The surface this binder covers is mostly one helix near the start of the target, with the loop before it and a neighboring strand alongside. It mixes aromatic and greasy side chains with a few polar and positively charged ones, so a binder here needs both nonpolar packing and well-placed hydrogen bonds. The target is Exoenzyme S synthesis protein C from Vibrio, possibly one domain of it, and the binder is a small helical protein of 79 residues.

Target sequence: MDHREYGWQMNDQYEKLLTNLEILGTLLQESNFAEYENQVISFDYLSYSFQSKFHAVIFEGELVLKVRFETQVFSESVFHFDVLINYFGNISAIDLLVPERNLNYFSSNTIEAYFDRLLGQFLEKSDFYHENSIGDAL

Starting binder sequence: SKKVELTDEFLDKIVEATEKYFNEEGEPDFLKKIGMTKEEYKEDVRELLEDVLEGGYDFDEELLIQIVFHITKKELKAQ

Predicted structure:
């Protein structure tokens, strides 16, 4: 096993993933959809506040960054969706019906529309909206 | 952020997990195919993970295990 070559590859890949996170966060901030600071993307969507955190995982044979967007509703209930970023700058969501797109595809308008579509599907698919909208429904 | 320590106990855990993983994947002889004893493999994993951690990034234990599986799988395919 050529450990030195693989070790350097993992470090180079992780550094690129962090660069791609910076690009995503900057696009979202330039669109006025989100604030981006200290590797945290944050935004309000409808009445819910979301914040991101991330970690690297091996997914389908490659090192990717899993960016988790979380919102807390009613004390300790936490709901989330995940966006994957790969080495090449492709973003996707596994369980949501949005196309995989490279970060260079986006402008401020198109990244905002992409996230609006993600959030619409997330709220629709989870019991999140129905379970947590009792007060809003009235 | 906490850095993972590459103790003998942790490396033994990784090697055992790798043996289980590849046995379940139909590769019970993976060490023979890559030309290593278990002891040689453990030292190779130590050296790999020392290099992975050298960059100072916060790789947790679960990711380090996944990296070992991934790299070993690539080595098997190169045979």
């Amino acid at each position: 096993m050529d450990h030195r070559e693989y070790g350097w590859q993992m470090n180079d890949q992780y550094e690129k993933l962090l660069t791609n996170l910076e690009i995503l966060g900057t696009l979202l901030q330039e669109s006025n959809f989100a604030e981006y600071e200290n590797q945290v993307i944050s935004f309000d969507y409808l009445s819910y506040s979301f914040q991101s955190k991330f970690h690297a995982v091996i997914f389908e044979g490659e090192l990717v960054l899993k960016v988790r967007f979380e919102t807390q509703v009613f004390s300790e209930s936490v709901f989330h969706f995940d966006v994957l970023i790969n080495y090449f700058g492709n973003i996707s969501a596994i369980d949501l019906l949005v196309p995989e797109r490279n970060l260079n595809y986006f402008s401020s308008n198109t990244i905002e529309a992409y996230f609006d579509r993600l959030l619409g599907q997330f709220l629709e698919k989870s019991d999140f909206y129905h379970e947590n909208s009792i007060g809003d429904a009235l | 952020s906490k850095k993972v320590e590459l103790t003998d106990e942790f490396l033994d855990k990784i090697v055992e997990a790798t043996e289980k993983y590849f046995n379940e994947e139909g590769e019970p002889d993976f060490l023979k195919k890559i030309g290593m004893t278990k002891e040689e493999y453990k030292e190779d994993v130590r050296e790999l993970l020392e290099d992975v951690l050298e960059g100072g990034y916060d790789f947790d234990e679960e990711l380090l295990i996944q990296i070992v599986f991934h790299i070993t799988k690539k080595e098997l395919k190169a045979q």

On the target, the helix supplies H3, R4, Y6, G7, W8, M10, N11, Y14, E15 and L18. The strands add A56, V57, I58 and L63, and loops add M1, D2 and G61. The binder meets this surface with its helices 3 and 4 and the loop between them. In the starting design, binder Y57 lies along N11, Y14, E15 and L18, while binder L63 rests on A56 and V57.

Nothing here comes from the lab: the structures are computed, and each effect is called from how a structure prediction model rates the interface.

## V52->Y on helix 3

This mutation swaps a small nonpolar residue for a large aromatic one in the middle of helix 3. The design is a far poorer predicted binder, and the baseline stays as it is. In the baseline, V52 packs on the target's M10, and its backbone hydrogen-bonds to N11. With Y52, the model finds no pose it trusts, so there are no new contacts to read. Tyrosine's bulk is a likely reason.

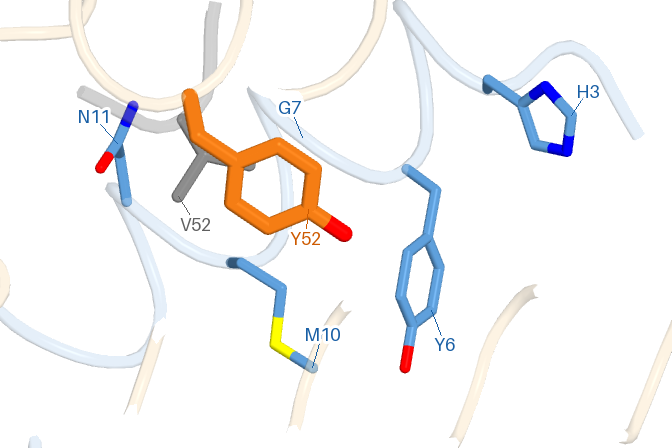
V52->Y in close-up with target residues H3, Y6, G7, M10 and N11; the old side chain is gray, the new one orange and the target blue. Throughout, dashed lines are the polar contacts of just the one model drawn; a bond that most other predictions lack is treated as absent in the text.

## D51->N/K74->Q/E75->Y across two helices

One mutation sits on helix 3 and two near the end of helix 4. Together they leave predicted affinity about level, so the baseline is kept. N51 packs on the target's R4 and G7 while its backbone keeps the hydrogen bond to N11. Q74 only grazes Y6, where K74 packed against it, and Y75 stays on M1 as E75 did. Elsewhere, V52 loses M10. Gains and losses may offset each other, but the set can't say which mutation does what.

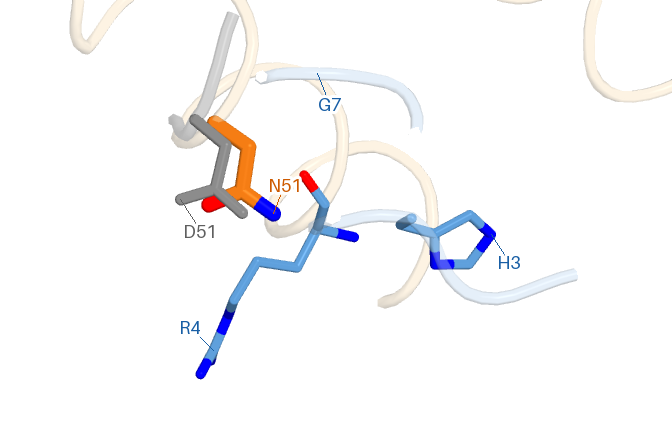
D51->N in close-up, with target residues H3, R4 and G7.

## I71->Y on helix 4

Here a greasy side chain becomes an aromatic one with a hydroxyl group. The design is a better predicted binder and becomes the new baseline. I71 packs on the target's M1 and Y6. Y71 keeps both, adds packing on H3, and hydrogen-bonds to H3 and to the backbone of M1. Tyrosine probably suits this spot because it is both aromatic and polar, so it can pack and hydrogen-bond at once.

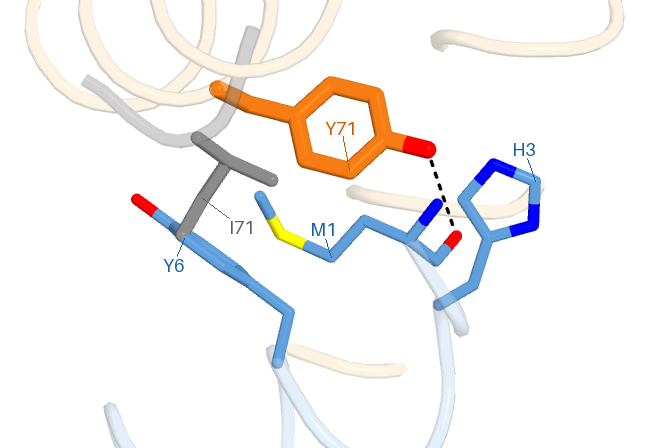
I71->Y in close-up, with target residues M1, H3 and Y6.

## D51->V on helix 3

This mutation removes a negative charge beside the target's R4. It is expected to enhance affinity, and V51 joins the baseline. D51 packs on H3 and R4 and hydrogen-bonds to the backbone of R4. V51 gives that up, packs on R4, G7 and W8, and makes a backbone hydrogen bond to N11. Nearby, the binder's E47 now forms a salt bridge with R4. A nonpolar side chain probably fits better beside W8, while E47 still offers R4 a negative partner.

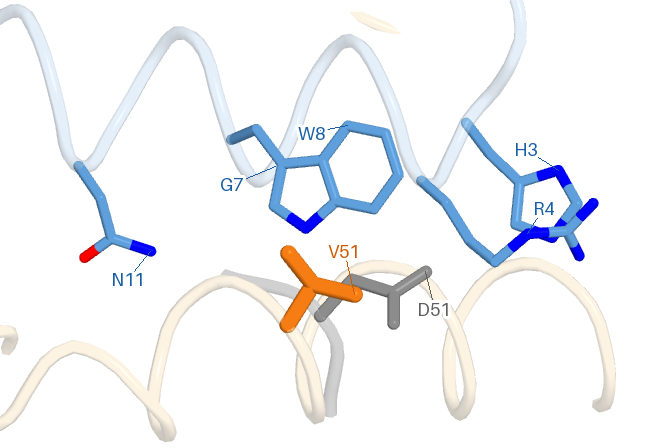
D51->V in close-up, with target residues H3, R4, G7, W8 and N11.

## D44->F/Q66->R/Y71->F across two helices

Two positions gain a phenylalanine and one gains a positive charge. The calculation strongly disfavors the combination, and the baseline is unchanged. F44 reaches Y6 as well as H3, but R66 barely meets I58, which Q66 packed against. F71 keeps Y6 and picks up M10 but leaves H3. The E47 salt bridge with R4 also disappears, though E50 forms one instead. With three mutations at once, the blame can't be assigned.

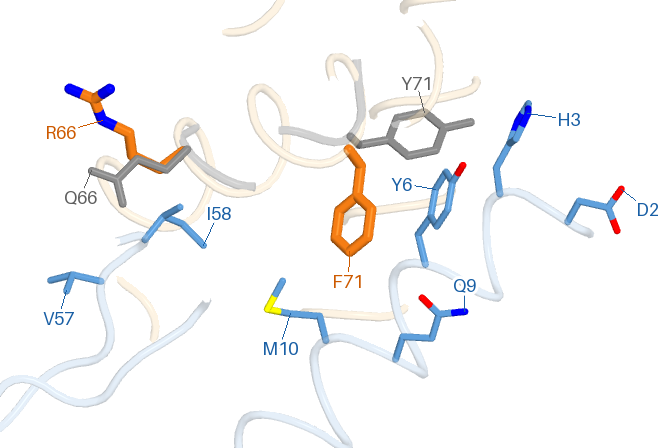
Y71->F and Q66->R in close-up, with target residues D2, H3, Y6, Q9, M10, V57 and I58.

## V51->I/L63->A/Y71->A across two helices

This set slightly enlarges one nonpolar side chain and cuts two others short. The design is much less likely to bind, by the model, so the baseline holds. I51 keeps every contact V51 had. A63 retains only V57, losing A56, I58 and the target's own L63, and A71 keeps Y6 but drops H3. The lost packing points toward the two alanines as the likelier cause, but the trial doesn't separate them.

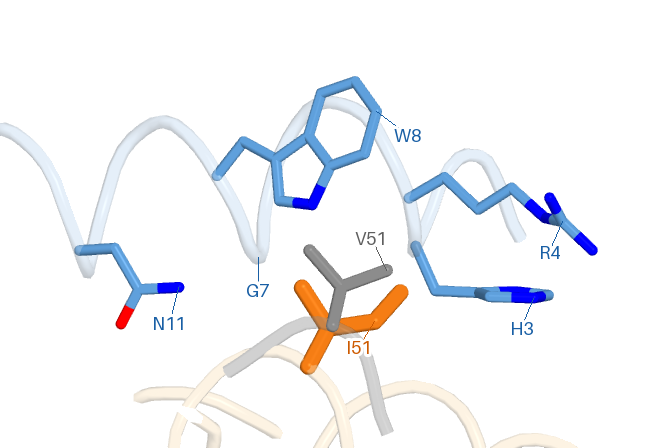
V51->I in close-up, with target residues H3, R4, G7, W8 and N11.

## D44->T on helix 3

A charged residue at the edge of the interface becomes a small polar one. Predicted binding hardly moves, and D44 remains in the baseline. Both side chains pack on the target's H3. The binder's G55 gains a backbone hydrogen bond to N11, while F59 loses M10. The unchanged H3 contact suggests that a negative charge isn't essential here.

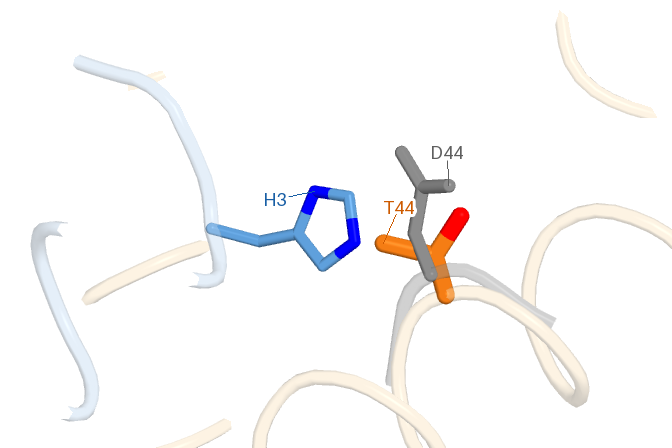
D44->T in close-up, with target residue H3.

## V52->I/H70->N/K74->N across two helices

Helix 3 gains a slightly larger nonpolar residue, and helix 4 gains two asparagines. The trio is favored by the calculation and becomes the new baseline. I52 keeps G7 and the backbone hydrogen bond to N11, and adds M10. N70 still packs on I58 and now also on G61, with hydrogen bonds to Y6 and to the backbone of G61. N74 only brushes Y6, where K74 packed. Asparagine's small polar side chain plausibly suits position 70, but the gain belongs to the set.

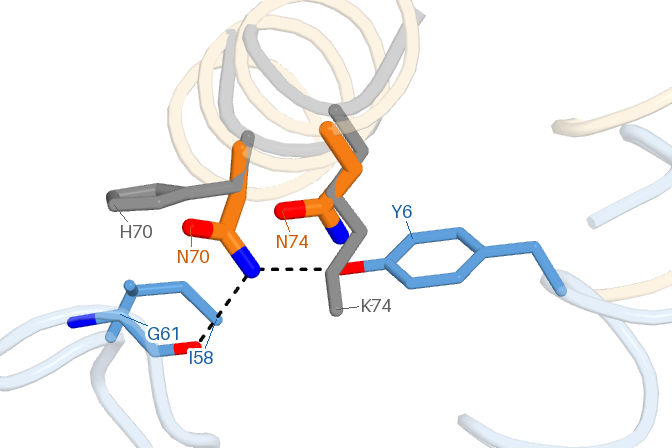
H70->N and K74->N in close-up, with target residues Y6, I58 and G61.

## Y57->K/F59->M/L63->Y around the loop

These mutations change three large nonpolar or aromatic contacts together. The result is a far poorer predicted binder, and none of them is kept. K57 has no lasting contact with the target, whereas Y57 covers N11, Y14, E15 and L18. M59 holds Y14 but loses M10. Y63 stays on A56 and the target's L63 but leaves V57. Swapping an aromatic ring for a flexible charged chain at 57 may contribute, though the other two mutations could too.

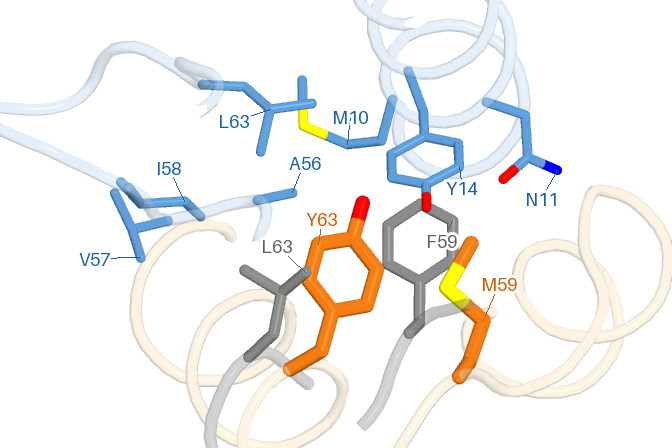
L63->Y and F59->M in close-up, with target residues M10, N11, Y14, A56, V57, I58 and L63.

## F59->I in the loop

An aromatic ring gives way to a smaller, branched nonpolar side chain. This is expected to reduce affinity, so F59 stays in the baseline. F59 packs on the target's M10 and Y14, but I59 holds neither. Y57 also loses E15 and L18, and the backbone hydrogen bond from I52 to N11 goes. Isoleucine is still greasy, so the size and aromatic character of phenylalanine probably matter here.

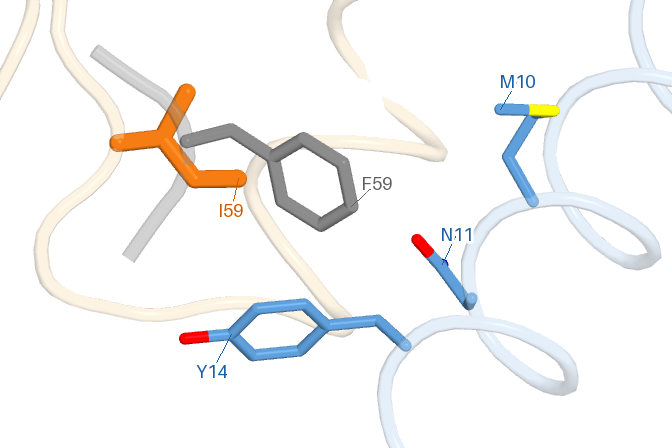
F59->I in close-up, with target residues M10, N11 and Y14.

## E75->S near the end of helix 4

This mutation removes both a charge and some length. By the model, the design is about as likely to bind as before, and the baseline keeps E75. That glutamate only skims the target's M1, and S75 makes no steady contact at all. There is little here to lose, which fits the flat result.

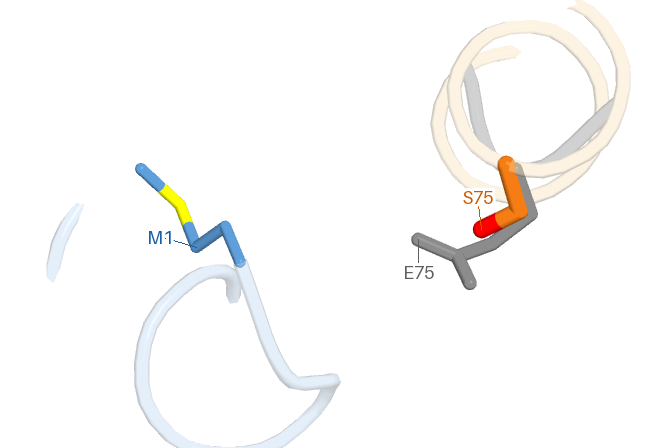
E75->S in close-up, with target residue M1.

## Y57->F in the loop

Only the tyrosine's hydroxyl group is removed. Predicted affinity stays about where it was, and the baseline retains Y57. F57 packs on the same N11, Y14, E15 and L18. This suggests that the aromatic ring does most of the work and the hydroxyl adds little.

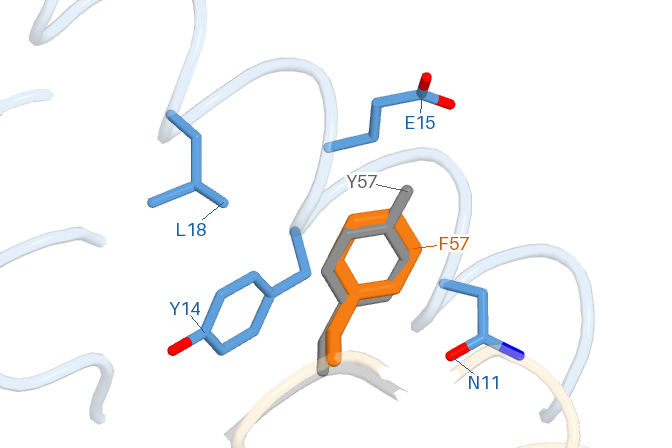
Y57->F in close-up, with target residues N11, Y14, E15 and L18.

## L63->R on helix 4

A nonpolar side chain facing the strands becomes long and positively charged. The design is a far poorer predicted binder, and L63 stays. The binder's L63 packs on A56, V57 and the target's L63. R63 keeps only V57 from that packing, though it gains a hydrogen bond to the backbone of A56. Contacts from I52, F59 and I67 weaken as well. A charge probably sits badly against this greasy patch, and one hydrogen bond doesn't make up for it.

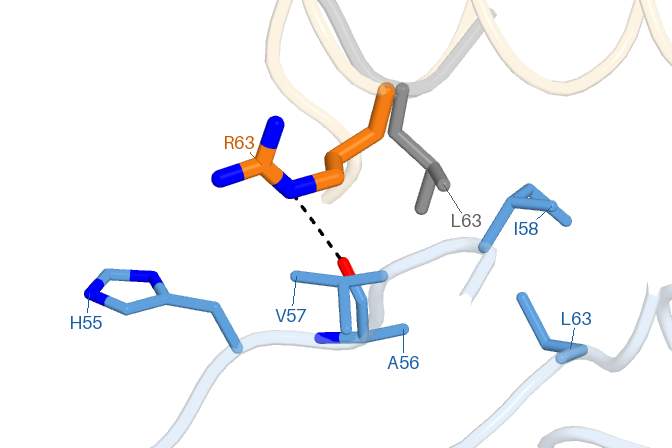
L63->R in close-up, with target residues H55, A56, V57, I58 and L63.

## N74->W on helix 4

A small polar residue is replaced by the largest aromatic one. The calculation sees no real difference, so N74 remains in the baseline. N74 barely meets Y6, while W74 packs on M1 instead. The contacts don't show why this extra packing brings no predicted benefit.

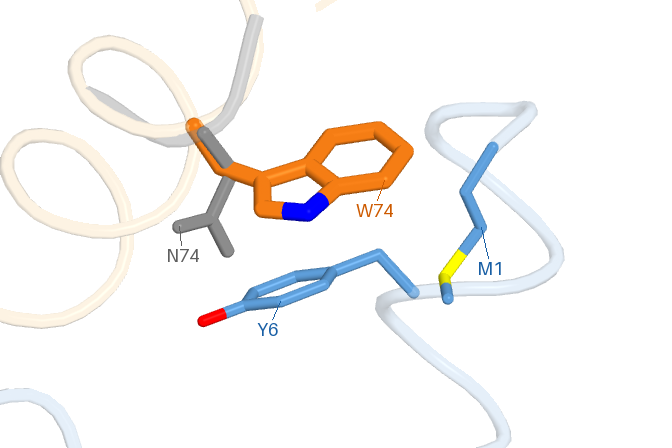
N74->W in close-up, with target residues M1 and Y6.

## E75->V near the end of helix 4

This time the glutamate becomes a nonpolar residue. The design is neither a better nor a poorer predicted binder, and the baseline is unchanged. V75 loses the faint touch on M1, while Y71 gains packing on D2. As with serine, the side chain at 75 appears to matter little.

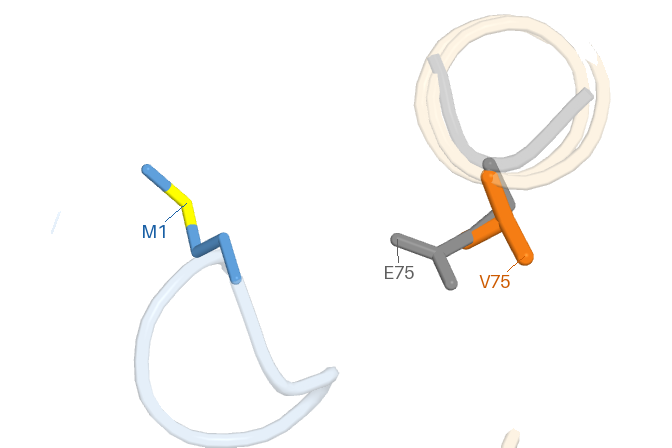
E75->V in close-up, with target residue M1.

## D44->N on helix 3

This mutation removes the charge but keeps nearly the same size and shape. Predicted binding is essentially level, and D44 stays. N44 packs on H3 just as D44 does, again suggesting that this contact doesn't depend on charge.

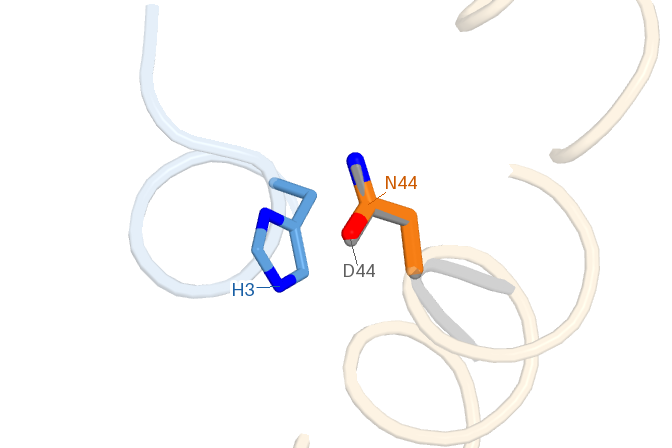
D44->N in close-up, with target residue H3.

## The final design

The best design is the baseline set by V52->I/H70->N/K74->N, which also carries I71->Y and D51->V. It is a far better predicted binder than the starting design, and its modelled interface is confident.

Final binder sequence: SKKVELTDEFLDKIVEATEKYFNEEGEPDFLKKIGMTKEEYKEDVRELLEVILEGGYDFDEELLIQIVFNYTKNELKAQ

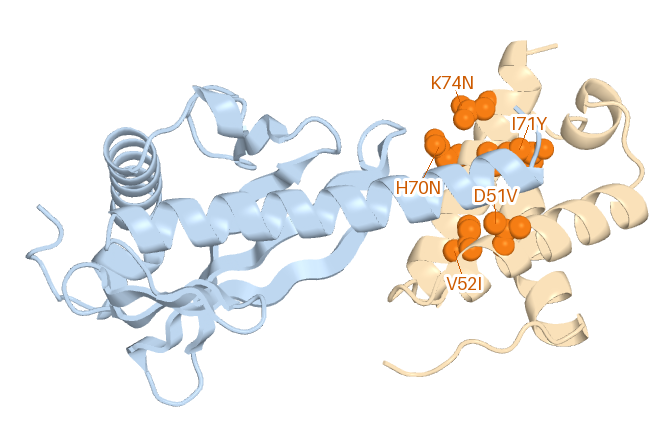
The whole final complex, with the target in pale blue, the binder in pale orange and the side chains that differ from the start as orange spheres.

## What this target wants from a binder

The predictions favor a greasy core with polar contacts around it. On helix 3, position 51 does best with a small nonpolar side chain beside R4, G7 and W8. Position 52 takes isoleucine in a winning set, but tyrosine alone is strongly disfavored. E47 is worth keeping for its contacts with H3 and R4, though it is never tested directly.

In the loop, position 57 wants an aromatic ring over N11, Y14, E15 and L18, with or without a hydroxyl. Position 59 favors phenylalanine against M10 and Y14, and isoleucine is a poor substitute.

On helix 4, position 63 needs a nonpolar side chain against A56, V57 and the target's L63. Arginine is clearly disfavored there, while alanine and tyrosine appear only in losing sets. Tyrosine is favored over isoleucine at 71, beside H3 and Y6; phenylalanine and alanine remain unresolved because they were tried only in combinations. Asparagine at 70 is promising for its contacts with Y6, I58 and G61, but it hasn't been tested alone.

Positions 44, 74 and 75 look tolerant of the single mutations tried, so they offer little predicted gain. The main things to avoid are a charge against the strand patch, excess bulk at 52 and the loss of the aromatic ring at 59.